# Design review: a minibinder against Pseudomonas Immunity protein 50

The target was Immunity protein 50 from Pseudomonas, or possibly one domain of it.

Target sequence: MWTSAISNKKQWTSIFGETYSPSSMRTSYVMLDGNSICIKLSSKIEQAVPKKWLTKNYNEYAFQLYIVDIENFNVENFNFSGTTTLTIEGKSSDYKITIKFENNCVVTCQAKNISIANITAYNNDGAV

The site comprised a strand available for backbone pairing, the adjoining sheet surface and a phenylalanine-bearing loop. The binder, an 88-residue minibinder, paired its first strand with the target's, set its second strand beside the loop and laid its second helix across the sheet.

Starting binder sequence: NPSLRPRIMYLNFYYRDEQGRRRRVFVQVNALRSGFLSERNFERALRDFVRKGGIRGEPSPELRRQFRRAVEDALREYADEVRRDDNQ

Here is the predicted structure of the unmutated complex.
């Protein structure tokens, strides 16, 4: 599961537990900044979450994914949109990352660190 | 050798067109690391949106405001996180 590679994993596991990884996501934006990438991702709320989220009838959450100190960056079929899946292999300072988008867009890179920020839940009324 | 590269954001802008149909346009936005969006860079991003979205003529003032808000919100979110990380 790619979530196990998150360096600040406690922010994730305190909300979702140790065994949760989203089955699919969507990309809102990709920020290329020097040797780092920030991807804003969203997913449907799929399992038990904090009571606050349940009482507010939230159905979706979003977060930023940071991929830091990137090398060997490659993009096939340049189009960072639609359903997004993420595969991370390796260990700290030597991750191999594959990101698949719709329309056969595939990003591959190596990176030293993966982290997340700004986990936020809300109600999405069907806007894509 | 300058080590700073231009910051580039690729944004999926979601909106409703004049027929009420949900649309998505994949646009490129150039910005400063501070998250500041110059009017020149905004206008360039807007032109990219208009071209890729197939919009004839000028976008409506409301659509222009929605686009600006979407771009600015994304840039601000990123800039706030970078600032927070620098202070930790």
């Amino acid at each position: 599961m790619w979530t196990s590679a998150i360096s600040n994993k406690k922010q994730w596991t305190s909300i979702f537990g140790e065994t949760y990884s989203p089955s699919s996501m969507r990309t809102s934006y990709v920020m290329l900044d020097g040797n780092s990438i920030c991807i804003k991702l969203s997913s449907k709320i799929e399992q038990a979450v904090p009571k606050k989220w349940l009482t507010k009838n939230y159905n979706e959450y979003a977060f930023q994914l940071y991929i830091v100190d990137i090398e060997n960056f490659n993009v096939e079929n340049f189009n960072f949109s639609g359903t997004t899946t993420l595969t991370i292999e390796g260990k700290s300072s030597d991750y191999k990352i594959t990101i698949k988008f719709e329309n056969n867009c595939v990003v591959t890179c190596q990176a030293k660190n993966i982290s997340i920020a700004n986990i936020t839940a809300y109600n999405n009324d069907g806007a894509v | 050798n300058p080590s700073l590269r231009p910051r580039i954001m690729y944004l999926n802008f979601y909106y409703r067109d004049e027929q009420g149909r949900r649309r998505r346009v994949f646009v490129q936005v150039n910005a400063l690391r501070s998250g500041f969006l110059s009017e020149r860079n905004f206008e360039r991003a807007l032109r990219d949106f208009v071209r890729k979205g197939g919009i004839r003529g000028e976008p409506s003032p409301e659509l222009r405001r929605q686009f600006r808000r979407a771009v600015e919100d994304a840039l601000r979110e990123y800039a706030d996180e970078v600032r927070r990380d620098d202070n930790q």

All structures and binding effects described here, however plausible, were computed rather than measured. Each mutant was made from, and compared with, the best design up to that point, called the template.

## The paired strand and the helix beside it

Leucine in place of Ile8, together with arginine in place of Glu77, was predicted to be highly detrimental to binding relative to the starting template. The binder's Ile8 had made a backbone hydrogen bond with target Leu32. Glu77, on the second helix, had formed a salt bridge with target Lys40, hydrogen-bonded to Tyr29 and rested against Gln64. The mutant could not be placed reliably on the target. Repulsion between arginine and Lys40 was a plausible cause, although this mutant did not separate the edits.

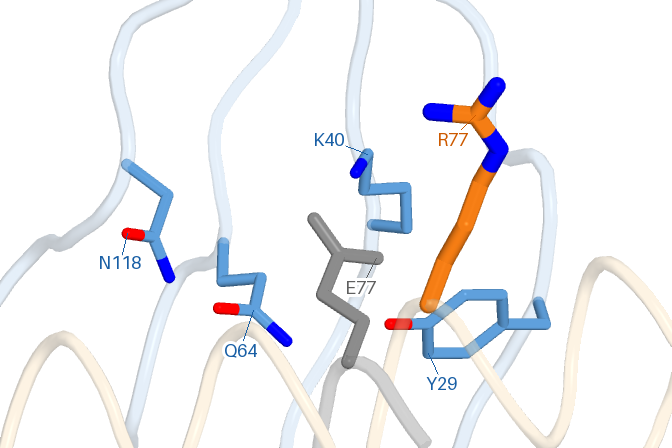
Arginine in place of Glu77, with the old side chain gray, the new one orange and target Tyr29, Lys40, Gln64 and Asn118 blue. These views use one predicted model apiece and draw its polar contacts as dashes; a bond that most other predictions lack is treated as absent in the text.

With glutamate in place of Tyr10, modelled binding dropped sharply. The binder's tyrosine had paired its backbone with target Val30 and settled its ring among Leu32, Phe78 and Phe80. No dependable bound arrangement emerged for the mutant, probably because a carboxylate was costly to bury in that hydrophobic patch and could not replace the ring.

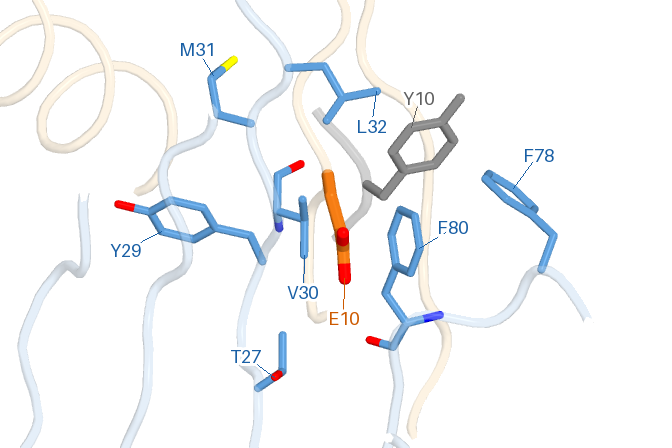
Glutamate in place of Tyr10, overlaid on the template's pose, near target Val30, Leu32, Phe78 and Phe80.

Versus the template, the mutant with tyrosine in place of Ile8 was predicted to bind about equally well. Either residue met target Leu32 through a main-chain hydrogen bond, which apparently left the side chain free to vary. The starting design remained the template.

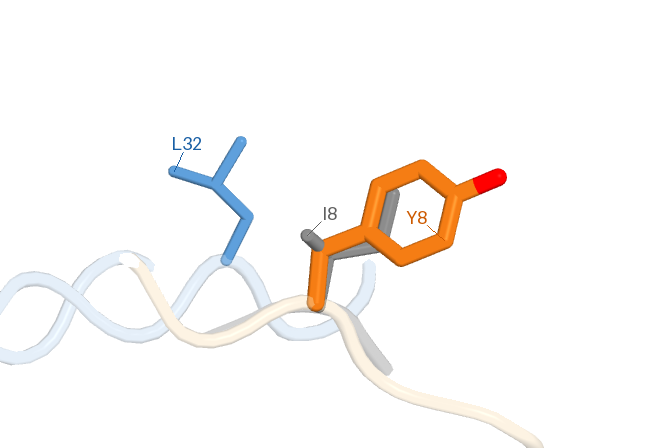
Tyrosine in place of Ile8, beside target Leu32.

## The second strand and the target's aromatic loop

With tryptophan in place of Phe26 and leucine in place of Glu77, computed binding was worse than the template's. The binder's Phe26 had lain against target Phe78, Asn79 and Phe80; tryptophan exchanged Phe80 for Ser81 and hydrogen-bonded to Asn79. Leucine only grazed target Lys40 and Gln64, giving up glutamate's salt bridge and hydrogen bond. Those losses may have outweighed any gains, but neither edit was isolated.

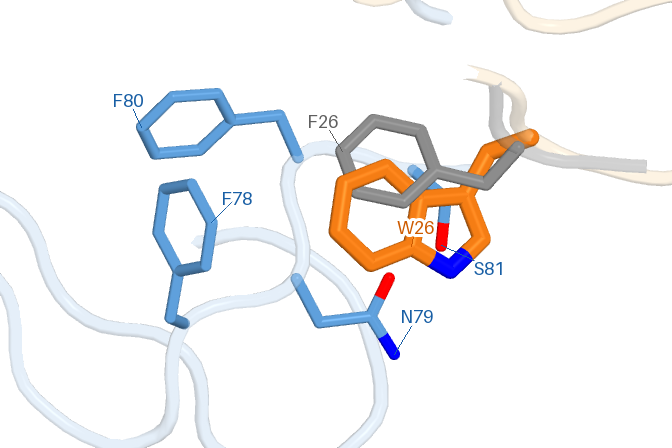
Tryptophan in place of Phe26, with target Phe78, Asn79, Phe80 and Ser81.

Asparagine in place of Phe26 improved predicted binding. The ring's contacts with the target loop gave way to a hydrogen bond with the backbone of Phe80. Despite its phenylalanines, the loop seemed to offer this position a polar backbone group, better met by an amide than by another ring. This mutant became the template.

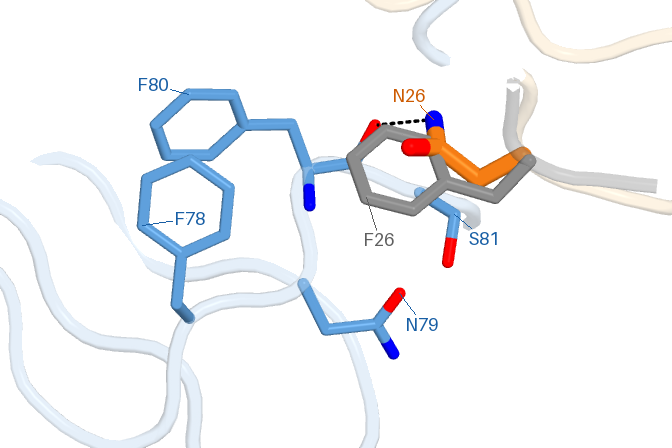
Asparagine in place of Phe26, with target Phe78, Asn79, Phe80 and Ser81.

## The amino-terminal loop and the second helix

The calculations indicated that histidine in place of Asn1 was roughly neutral toward complex formation. Neither residue made lasting contact with the target, and the edit was not kept.

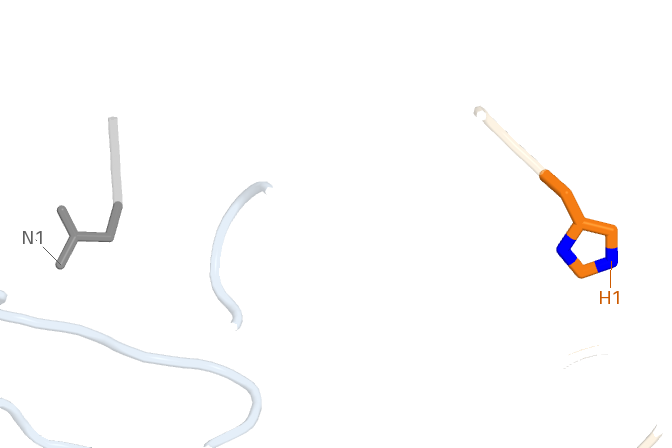
Histidine in place of Asn1, with the template overlaid on the mutant's pose and no target residue near enough to draw.

Proline in place of Leu4, combined with aspartate in place of Glu81, was expected to be about neutral for binding relative to the template. Binder position 4 had no stable partner either way. Glu81 had leaned on target Gln64, Tyr66 and Ala117, whereas the shorter aspartate stayed against Tyr66 and hydrogen-bonded to it and to Asn118. The new polar contacts may have offset the lost packing. Neither edit was carried forward.

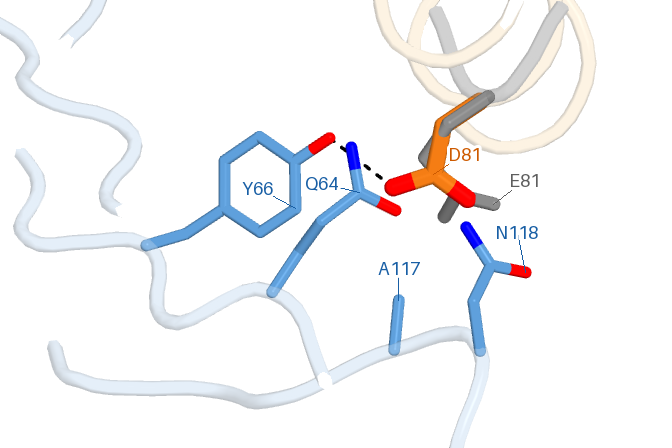
Aspartate in place of Glu81, with target Gln64, Tyr66, Ala117 and Asn118.

When threonine was tried in place of Ser3, modelled binding held steady. This loop position did not consistently engage the target with either side chain, so the added methyl group presumably had nothing to meet. Serine stayed.

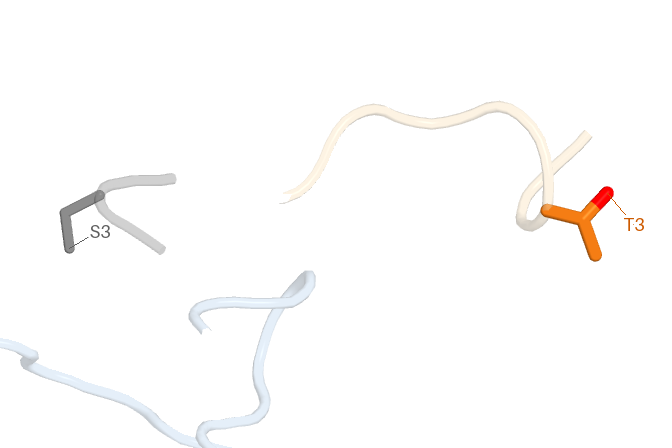
Threonine in place of Ser3, with the template overlaid on the mutant's pose and no target residue within drawing range.

Versus the template, phenylalanine in place of Glu77 was predicted to bind worse. The ring lay against target Lys40, Gln64 and Asn118, but could neither pair with the lysine's charge nor keep the hydrogen bond to Tyr29. As a lone edit, it suggested that these polar interactions were worth more than added bulk.

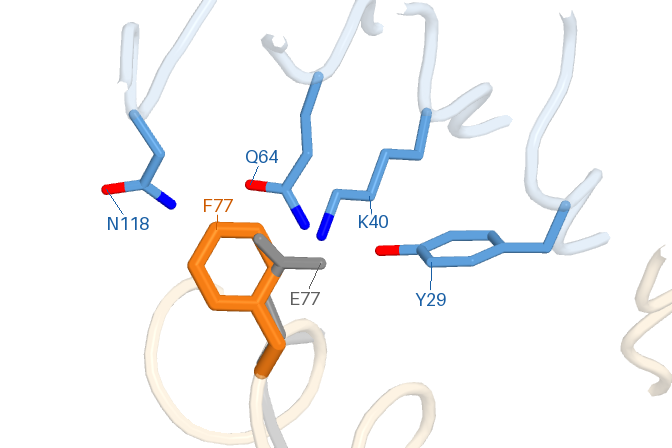
Phenylalanine in place of Glu77, with target Tyr29, Lys40, Gln64 and Asn118.

With histidine in place of Tyr78, computed binding was on par with the template's. The binder's tyrosine had contacted target Met31, Asp33, Cys38 and Tyr66, hydrogen-bonding to Asp33. The smaller ring lost Cys38, kept the rest and added a hydrogen bond to Tyr66, apparently an even exchange. Tyrosine was retained.

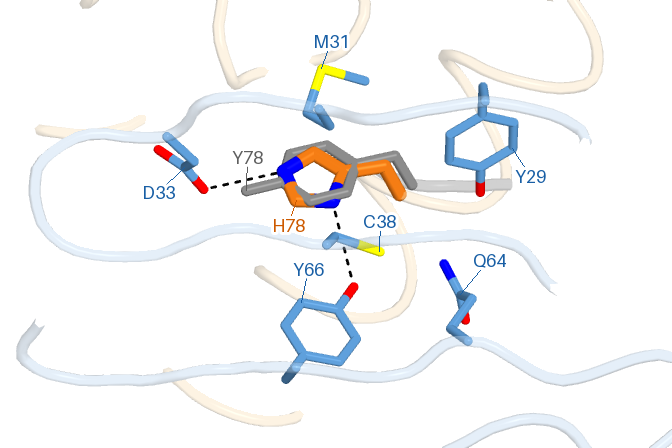
Histidine in place of Tyr78, with target Met31, Asp33, Cys38 and Tyr66.

Aspartate in place of Tyr14, along with leucine in place of Tyr78, had little effect on predicted binding. Binder position 14 only brushed target Arg26 before and after. Leucine lost the hydrogen bond to target Asp33 but fitted against Tyr29, Met31 and Cys38, suggesting that nonpolar packing could suffice here. Elsewhere, the binder's Arg24 lost its salt bridge with target Glu102 and approached the like-charged target Arg26, with no evident net cost. The template was unchanged.

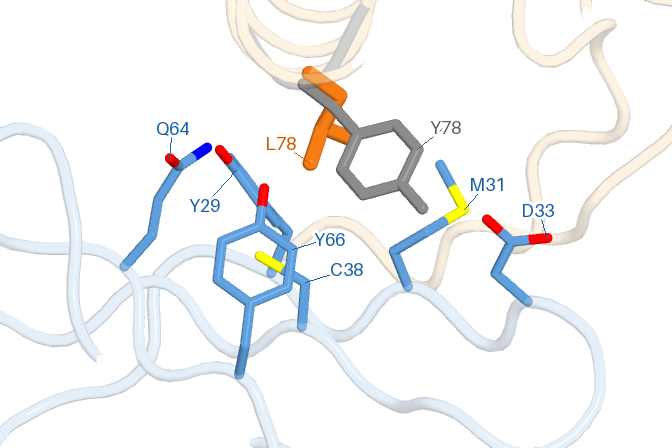
Leucine in place of Tyr78, with target Tyr29, Met31, Asp33, Cys38 and Tyr66.

## The rim of the site and the end of the helix

The calculations showed histidine in place of Asn26 to be about neutral toward complex formation. Histidine preserved the hydrogen bond to the backbone of target Phe80 and added packing against Asn79, Phe80 and Ser81. The shared bond therefore seemed to matter more than the extra surface, and asparagine stayed.

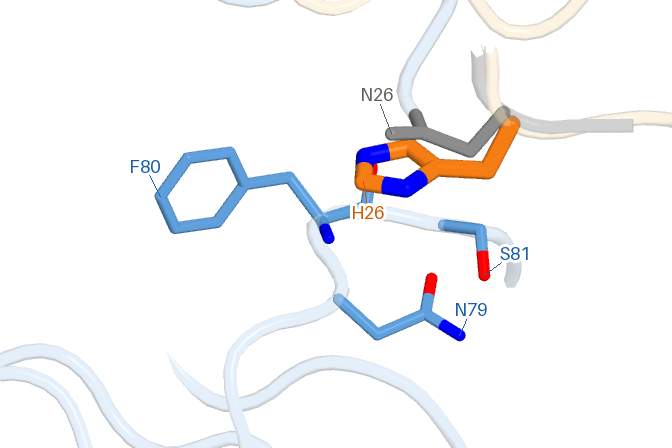
Histidine in place of Asn26, with target Asn79, Phe80 and Ser81.

Asparagine in place of Arg33, together with arginine in place of Asp85, was predicted to be highly beneficial relative to the template. The binder's Arg33 had formed a salt bridge with target Asp33, while asparagine found no lasting partner. On the helix, Asp85 had been unengaged, but the longer arginine lay against target Tyr66 and hydrogen-bonded to Ser115 and the backbone of Ile116. That added reach was a plausible explanation, though neither edit was tested alone. Both passed into the new template.

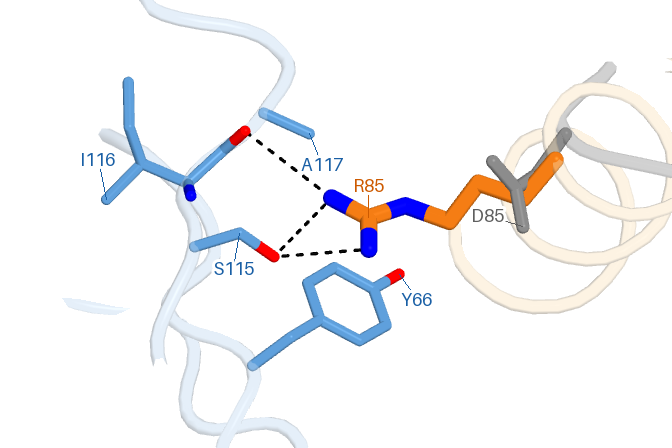
Arginine in place of Asp85, with target Tyr66, Ser115, Ile116 and Ala117.

## Polar contacts along the strand and helix

With glutamine in place of Asn12 and tyrosine in place of Glu77, modelled binding fell steeply. The binder's Asn12 had hydrogen-bonded to the backbones of target Thr27 and Phe80; the longer glutamine kept Thr27 but switched from Phe80 to Gly82. Tyrosine covered target Tyr29, Lys40 and Gln64 and hydrogen-bonded to Asn118, yet lacked glutamate's salt bridge and its bond to Tyr29. Either edit, or both, could have driven the loss.

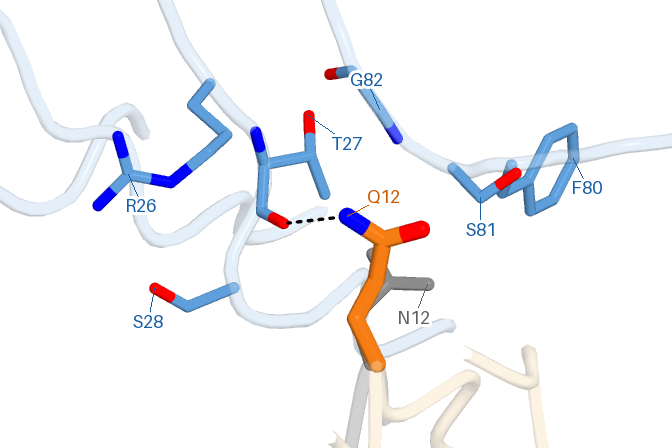
Glutamine in place of Asn12, with target Thr27, Ser28, Phe80, Ser81 and Gly82.

Versus the template, serine in place of Asn12 was expected to bind about as well. Serine kept the main-chain pairing with target Ser28 but lost the hydrogen bonds to Thr27 and Phe80. Meanwhile, binder Leu11 gained contact with target Tyr29, and binder Asn26 with target Ser81. The amide's bonds thus appeared dispensable or compensated for. The edit was not adopted.

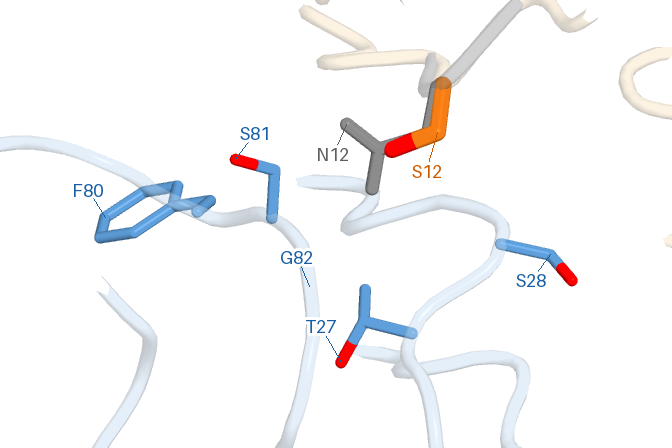
Serine in place of Asn12, with target Thr27, Ser28, Phe80 and Ser81.

With lysine in place of Glu77, computed binding was far worse than the template's. Lysine merely skimmed target Gln64, losing the interactions with Tyr29 and Lys40, and the binder's Arg85 also lost its hydrogen bond to target Ile116. The charge reversal probably turned attraction to Lys40 into repulsion, consistent with the milder penalty for uncharged phenylalanine.

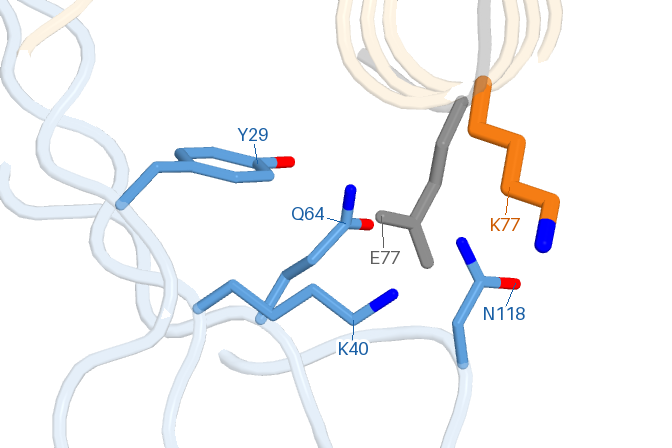
Lysine in place of Glu77, with target Tyr29, Lys40, Gln64 and Asn118.

## Charged positions near target Asp33 and on the helix

Isoleucine in place of Arg7 strengthened predicted binding. In the template, Arg7 had rested on target Met31 and Asp33 and formed a salt bridge with the latter; isoleucine simply touched Asp33. The contacts did not explain the gain, although a beta-branched residue may have steadied the binder's first strand. This mutant became the template.

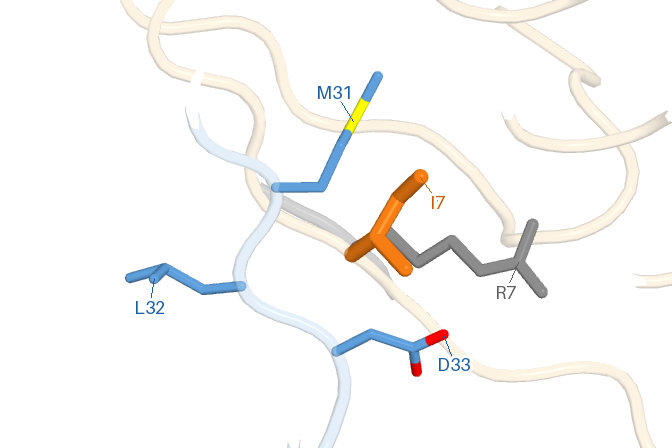
Isoleucine in place of Arg7, with target Met31, Leu32 and Asp33.

The calculations indicated that leucine in place of Arg5, combined with arginine in place of Glu77, disfavored complex formation. The binder lost the salt bridges from Arg5 to target Asp33 and from Glu77 to target Lys40, and neither replacement held on to the target. The result fitted the other losses of Glu77, but the share due to position 5 remained unknown.

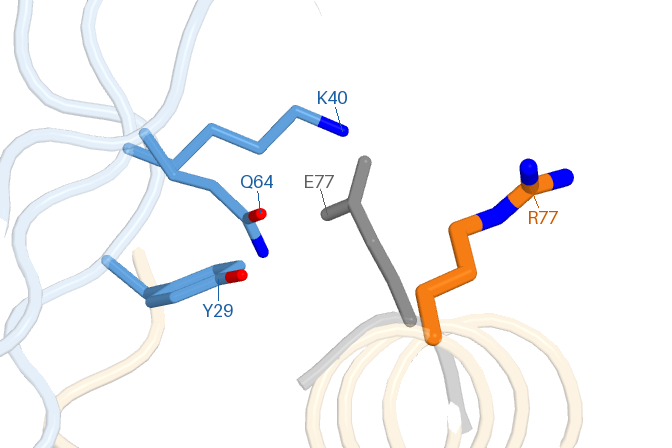
Arginine in place of Glu77, with target Tyr29, Lys40 and Gln64.

Glutamine in place of Arg84 was predicted to be essentially neutral relative to the template. Unlike its neighbor Arg85, this binder position made no persistent target contact with either side chain, presumably because the turn of the helix pointed it elsewhere. The edit was not kept.

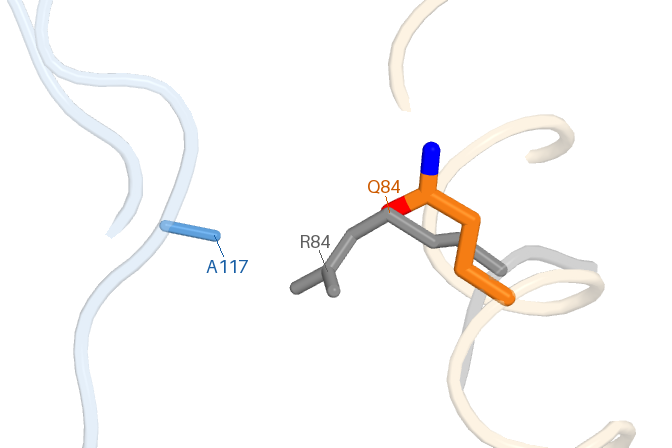
Glutamine in place of Arg84, near target Ala117.

## The whole interface

The best design carried isoleucine in place of Arg7, asparagine in place of both Phe26 and Arg33, and arginine in place of Asp85. It was predicted to bind far better than the starting design, and its interface was modelled with confidence.

Final binder sequence: NPSLRPIIMYLNFYYRDEQGRRRRVNVQVNALNSGFLSERNFERALRDFVRKGGIRGEPSPELRRQFRRAVEDALREYADEVRRRDNQ

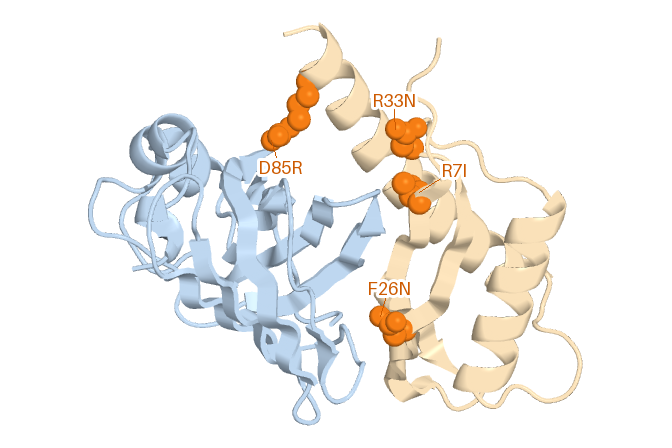
The whole final complex, with the target pale blue, the binder pale orange and side chains that differ from the start as orange spheres.

The predictions favored a binder strand whose backbone paired with target Leu32, Val30 and Ser28 through positions 8, 10 and 12. Position 8 tolerated tyrosine and position 12 serine, while Tyr10 supplied a ring for the hydrophobic patch of target Leu32, Phe78 and Phe80. Isoleucine was preferred to arginine at binder position 7. At position 26, the preference was for asparagine or histidine, each able to hydrogen-bond to the target's Phe80 backbone.

On the helix, the predictions favored glutamate at position 77, facing target Lys40 and Tyr29; every mutant that replaced it fared worse. Binder position 78 accepted tyrosine, histidine or, in a paired edit, leucine against target Met31. Arg85, reaching target Tyr66 and Ser115, was favored jointly with binder Asn33. Edits at the unengaged binder positions 1, 3, 4 and 84 brought no evident gain. The clearest things to avoid, by these predictions, were a negative charge at position 10 and any loss of the carboxylate at position 77, especially to a positive side chain.